Designing a Minibinder Against Ribosomal Protein bS6

Our target is bS6, a protein of the bacterial small ribosomal subunit. The site is a face of its beta sheet and the neighboring loops.

Target sequence: MRPYELMVLIHPDTEEVKAQVDEISEVIKGLGGEFLKADIWGKRRLAYPVNKQIEGYYALLDFNLEPSKVSEIDRLLKLRDRVLRHLIVRLDEE

Starting binder, a helical design of 63 residues: DSENEGYIAMFFEALEFFKKEKDKEKKKRLFKLIKAAAEKIKTDDKKLKKKIKSDIEKAAKLL

Computed backbone of the complex, before any changes:
């Protein structure tokens, strides 16, 4: 397993942002990953509109996962209606 | 491009959190996010390209 961090932008109309973050953590665990923590930044005004939204929630999720499973996380996150954008980085690379 | 605008938004947001973050380990991780977002941005806007490059250079000095 290798260490990753996910930055996710969640739709501003989301009633339970922590529930959305928890669901993403379950996706990670379902692929054999180890969820470590999440940091929810709260609702913020966006520097640029995203899918016509001018606000959104940001969260950072830290986890360990097999590198071969990262494309599947990417695919599954794209399917979630409340996830507007996401970005995954591998922490043990430059 | 709505996807491109998303990465631009993520770049500037990660940068804002980087500037406020006091924990050096977390700053390093936020810097990785800043660079990753920048790599995904595809733009012909020379002013934006220059600003992104400048912001990354300034952020690197604060690590």
């Amino acid at each position: 397993m290798r260490p990753y961090e996910l930055m996710v932008l969640i739709h501003p109309d989301t009633e339970e942002v922590k529930a959305q973050v928890d669901e993403i953590s379950e996706v990670i665990k379902g692929l054999g990953g180890e969820f470590l923590k999440a940091d929810i930044w709260g609702k913020r005004r966006l520097a640029y509109p995203v899918n016509k939204q001018i606000e959104g929630y940001y969260a950072l999720l830290d986890f360990n996962l097999e590198p071969s499973k990262v494309s599947e996380i990417d695919r599954l996150l794209k399917l979630r209606d409340r996830v507007l954008r996401h970005l995954i980085v591998r922490l043990d690379e430059e | 491009d709505s996807e491109n605008e998303g990465y631009i938004a993520m770049f500037f947001e990660a940068l804002e959190f980087f500037k406020k973050e006091k924990d050096k380990e977390k700053k390093k991780r936020l810097f990785k996010l800043i660079k990753a977002a920048a790599e995904k941005i595809k733009t012909d806007d020379k002013k934006l390209k220059k600003k992104i490059k400048s912001d990354i250079e300034k952020a690197a000095k604060l690590l």

The target's strands present Met7, Trp41, Tyr58, Leu60, Arg85 and Leu87, and its loops add Arg44 and Tyr48. The binder meets them with its first two helices. All structures and outcomes here are computed, with no experiment behind them. Each variant is built on and compared with the best design so far, called the parent, and all changes are in the binder.

Problem: Could you tell me whether the variant with Glu13Ser and Phe18His loses or gains predicted affinity relative to the parent?

Solution: Neither, so the parent stays. In helix 1, Ser13 gives up glutamate's salt bridge to target Arg44 and its contact with Trp41, but hydrogen bonds to target Tyr58, perhaps an even trade. Position 18 has no lasting contact with the target either way.

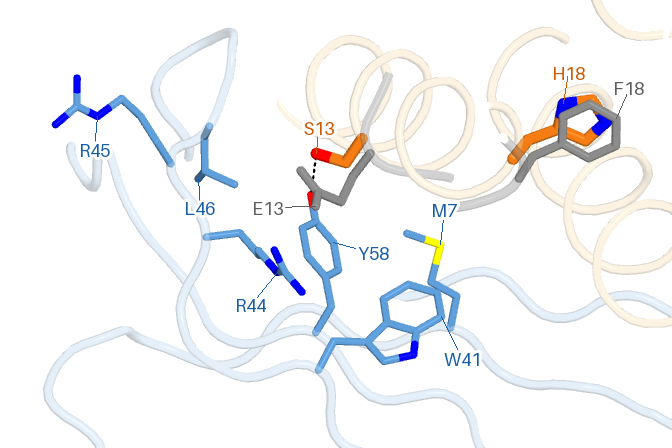
Glu13Ser and Phe18His with target Trp41, Arg44 and Tyr58, showing old side chains in gray, new ones in orange and target residues in blue. These views use one predicted model apiece and draw its polar contacts as dashes; only those that persist from model to model count as bonds in the text.

Problem: Explain how Tyr7Trp, Phe17Met and Leu30Tyr together change binding.

Solution: They boost predicted binding, and this variant becomes the parent. In helix 1, Trp7 rests on target Arg85 and Leu87, where tyrosine only grazed the sheet. Met17 keeps target Trp41 but leaves Arg44, while Tyr30 in helix 2 adds target Leu60. Broader coverage of the sheet may explain the gain, though no single change can claim it.

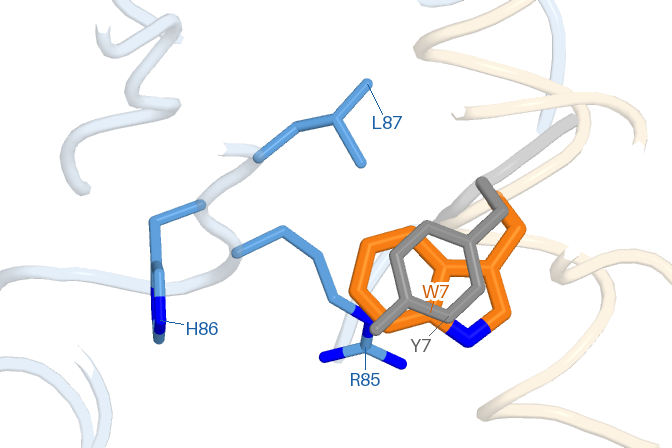
Tyr7Trp with target Arg85, His86 and Leu87.

Problem: If Glu13Gln and Met17Trp were adopted, would they be worth keeping?

Solution: Yes, predicted binding improves, and both carry forward. Where methionine reached only target Trp41, Trp17 also touches Met7, Tyr58 and Leu60. Gln13 keeps target Met7 and Tyr58 but loses Trp41 and the Arg44 salt bridge. The broad indole ring plausibly suits this hydrophobic patch well enough to outweigh a lost charge pair.

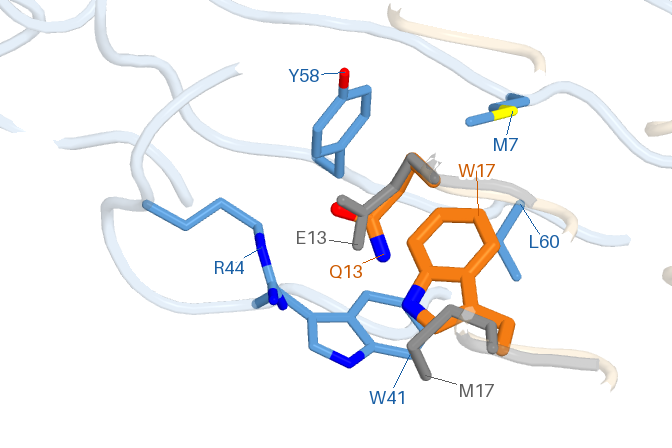
Glu13Gln and Met17Trp with target Met7, Trp41, Arg44, Tyr58 and Leu60.

Problem: Does the variant with Lys51Leu and Asp55Phe lose or gain affinity?

Solution: Neither gain nor loss is predicted, and the parent stands. Both positions lie in helix 3 and engage the target neither before nor after, so the new hydrophobic groups presumably have nothing to offer it.

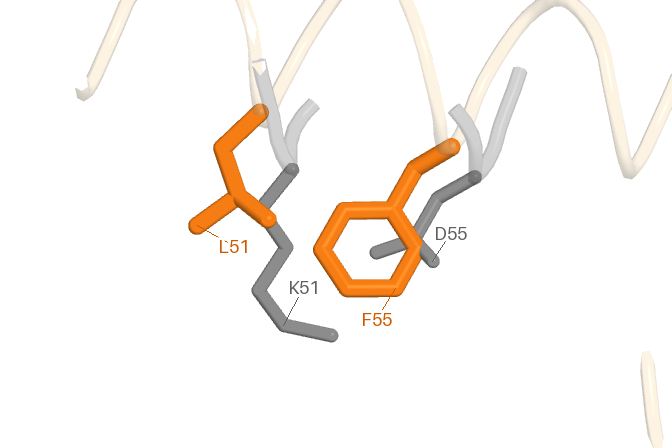
Lys51Leu and Asp55Phe, with no target residue near enough to draw.

Problem: Briefly, what do Ser2Lys and Ala14Leu do to binding?

Solution: They erode predicted binding and are dropped. Lys2 preserves the backbone hydrogen bond to target Arg85. Leu14, in helix 1, presses on target Met7, which alanine only brushed, but binder Gln13 loses that same methionine and binder Glu16 loses its salt bridge to target Arg44. The larger side chain may crowd its neighbors.

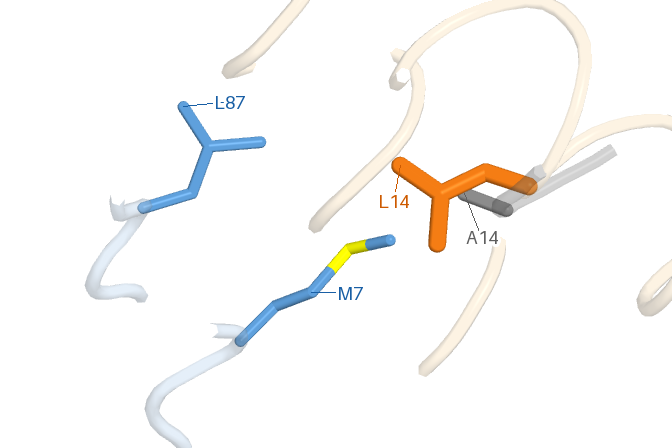
Ala14Leu with target Met7 and Leu87.

Problem: Would Ser2Lys and Gly6Ile be worth keeping for binding purposes?

Solution: Not especially; predicted binding barely changes, and we keep the parent. Early in helix 1, Ile6 settles against target Arg85 while position 2 loses its backbone hydrogen bond to it. One contact seems to replace the other.

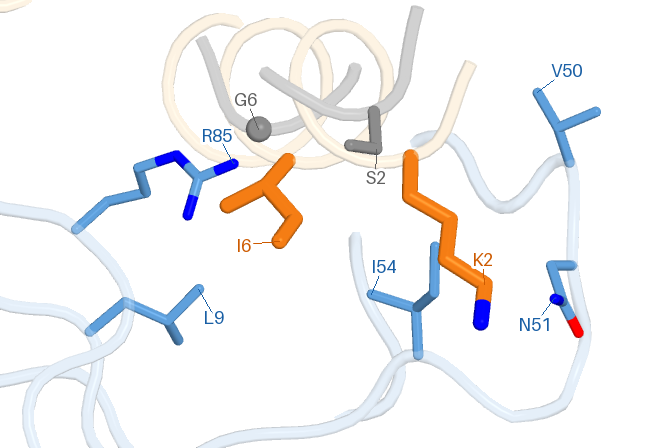
Gly6Ile and Ser2Lys with target Val50, Asn51 and Arg85.

Problem: Can you tell me whether pairing Ala14Leu with Lys51Leu loses or gains affinity?

Solution: It loses predicted affinity, so the parent remains. Leu51 stays clear of the target. Leu14 again meets target Met7, with the same losses at binder Gln13 and Glu16, and binder Tyr30 also leaves target Leu60. Seeing this with different companion changes suggests that position 14 needs to be small.

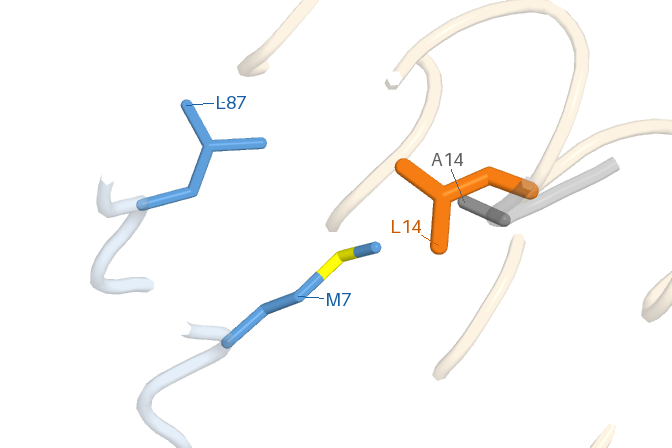
Ala14Leu beside target Met7 and Leu87.

Problem: Explain briefly how Met10Asp and Arg29Asn change binding.

Solution: They leave predicted binding about as is, and neither is kept. In helix 1, Asp10 loses packing against target His86 and Leu87 but forms a salt bridge with Arg85 and a hydrogen bond with Tyr58. In helix 2, Asn29 forfeits salt bridges to target Glu5 and Asp62, yet escapes the like charge of target Lys37. These effects may cancel.

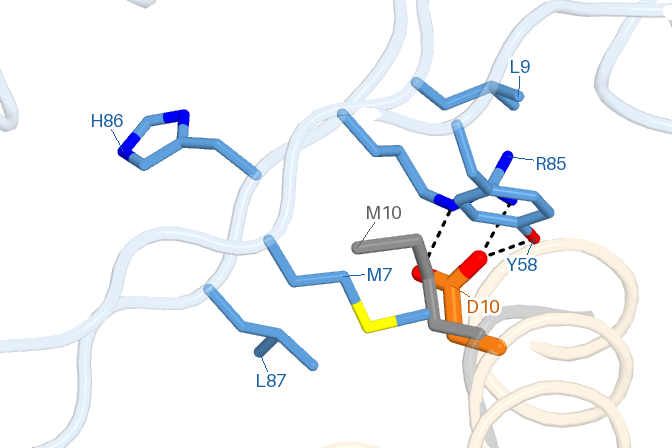
Met10Asp with target Met7, Tyr58, Arg85, His86 and Leu87.

Problem: If we adopted Ala9Tyr and Lys32Met, would they earn their place?

Solution: No, predicted binding declines. Tyr9 reaches from helix 1 to target Leu46, Gln53 and Ile54 and adds hydrogen bonds, but binder Glu5 and Met10 lose target Tyr48 and Tyr58, respectively. In helix 2, Met32 cannot make lysine's hydrogen bond to the backbone of target Glu93. The new contacts apparently fail to repay those lost.

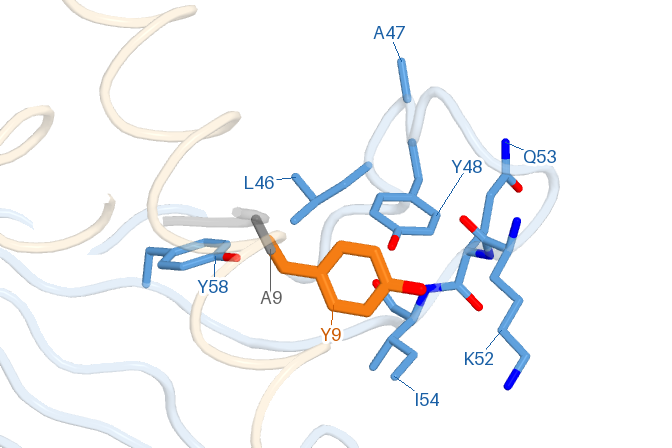
Ala9Tyr with target Leu46, Gln53, Ile54 and Tyr58.

Problem: Is affinity lost or gained with Lys27Thr and Leu48Val?

Solution: A large loss is predicted, and the parent stays. Neither position, in helices 2 and 3 respectively, holds a contact with the target. Yet the binder shifts, and its Ser2, Ile8 and Phe12 lose contacts with target Arg85, Tyr48 and Ala47. Threonine and valine are beta-branched and favor helices less, so the changes may disturb the fold supporting the interface.

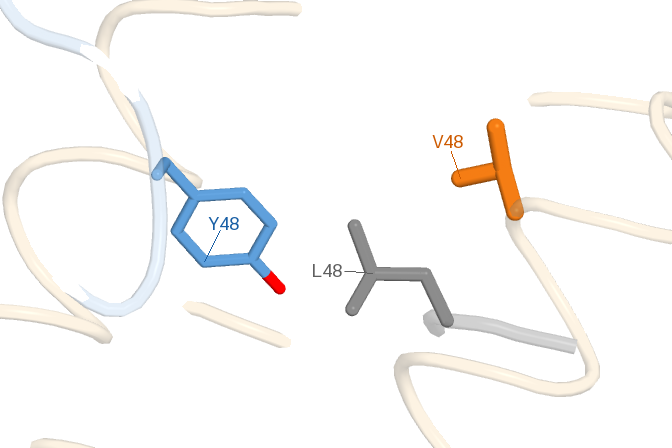
Leu48Val with target Tyr48.

Problem: How do Met10His and Trp17Tyr affect binding?

Solution: They erode predicted binding severely and are discarded. His10 loses target Tyr58 and His86, while Tyr17 retains only target Trp41, letting go of Met7, Tyr58 and Leu60. Thinner packing at the center is a likely cause, though we cannot divide the blame.

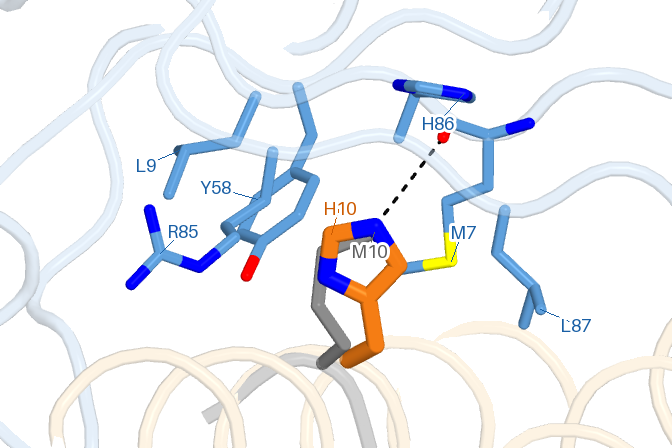
Met10His with target Met7, Tyr58, Arg85, His86 and Leu87.

Problem: Would Glu5Pro and Trp17Phe be worth adopting?

Solution: No, modelled binding declines with them. Pro5, in helix 1, only skims target Tyr48, where glutamate lay against it. Phe17, like tyrosine, reaches only target Trp41. Proline may contribute, but the repeated pattern suggests that a single ring cannot span the patch tryptophan covers.

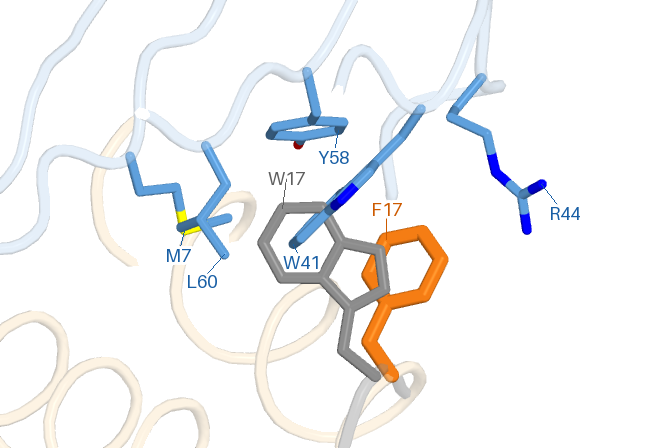
Trp17Phe with target Met7, Trp41, Tyr58 and Leu60.

Problem: Please tell me whether the variant with Trp7Leu and Lys51Leu loses or gains affinity.

Solution: It gains predicted affinity and becomes the parent. Leu7 keeps target Arg85 and releases Leu87, while Leu51 remains off the interface. Binder Glu3 gains a salt bridge to target Arg85, and binder Ser2 leaves that arginine for target Asn51. The smaller residue at 7 may let helix 1 settle differently. Lys51Leu brought no gain in earlier pairings, but neither change is tested alone.

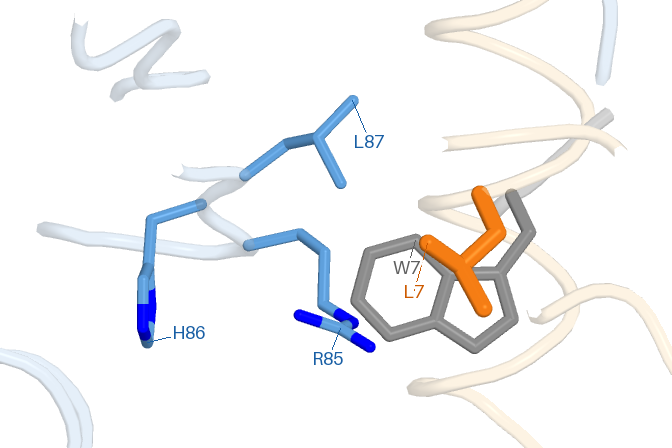
Trp7Leu with target Arg85, His86 and Leu87.

Problem: Explain how Lys35Phe and Lys40Arg alter binding.

Solution: They leave computed binding much the same, so the parent holds. In helix 2, Phe35 gives up only a glancing contact with target Glu94. Arg40 lies against target Leu87 as lysine did, and probably does the same job.

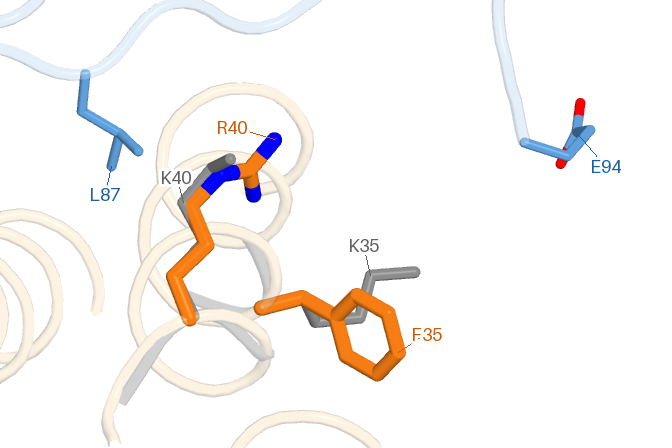
Lys40Arg and Lys35Phe with target Leu87 and Glu94.

Problem: If Glu5Leu, Phe12Tyr and Ala37Thr were adopted, should we keep them?

Solution: No, predicted binding declines sharply. Leu5 loses target Val50 and a hydrogen bond to the backbone of Asn51, which its hydrocarbon side chain cannot supply. Tyr12 moves from target Ala47 to Tyr48, and Thr37 in helix 2 meets target Leu87. Binder Glu3 also loses its packing and backbone hydrogen bond with target Arg85, so helix 1 may be less well seated.

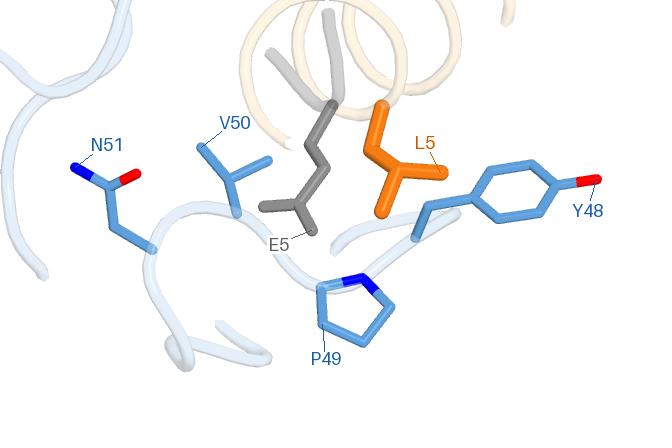
Glu5Leu with target Tyr48, Pro49, Val50 and Asn51.

Problem: Does combining Phe12Leu and Tyr30Asp lose or gain affinity?

Solution: It loses a great deal of predicted affinity and is set aside. Leu12 still touches target Ala47, but Asp30 abandons target Leu60, and binder Glu3 again loosens its hold on target Arg85. A short, charged side chain is probably a poor neighbor for the hydrophobic patch, although Phe12Leu may share responsibility.

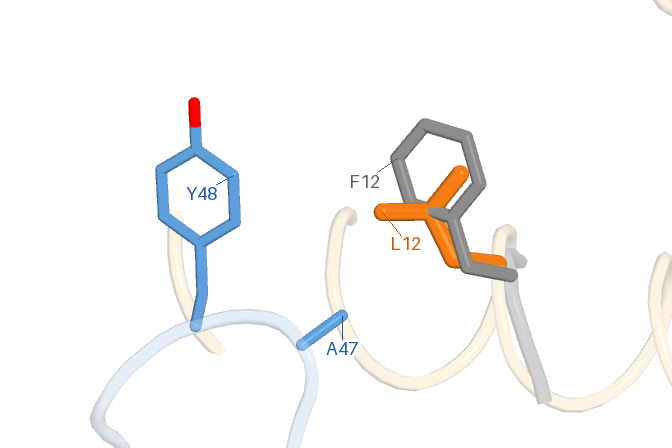
Phe12Leu with target Ala47 and Tyr48.

The best design overall is the variant that introduces Trp7Leu and Lys51Leu. Relative to the start it carries Tyr7Leu, Glu13Gln, Phe17Trp, Leu30Tyr and Lys51Leu. It is predicted to bind far better, with a confidently modelled interface.

Final sequence: DSENEGLIAMFFQALEWFKKEKDKEKKKRYFKLIKAAAEKIKTDDKKLKKLIKSDIEKAAKLL

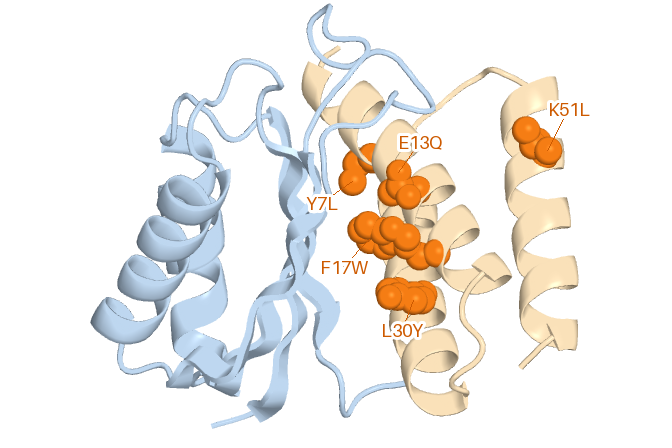
The final complex, with the target pale blue, the binder pale orange and side chains that differ from the start as orange spheres.

So what does bS6 want from a binder? The predictions favor broad hydrophobic coverage of its sheet: tryptophan at binder position 17 across target Met7, Trp41, Tyr58 and Leu60, supported by the binder's Gln13, Tyr30 and Leu33. Position 13 does not appear to need a charge. Methionine serves at 10, though aspartate paired with target Arg85 is tolerated alongside Arg29Asn.

Around that center, they favor leucine at binder position 7 and glutamate at 3 against target Arg85, with binder Glu5, Ile8 and Phe12 along the target loop from Ala47 to Asn51. On helix 2, the best design retains Lys32 as a hydrogen bond donor to the backbone of target Glu93.

The predictions argue against bulk at binder positions 9 and 14, smaller rings at 17, aspartate at 30, and proline or leucine at 5. They also caution against pairing Lys27Thr with Leu48Val, even though neither sits at the interface. Because every variant combines changes, each preference remains an inference.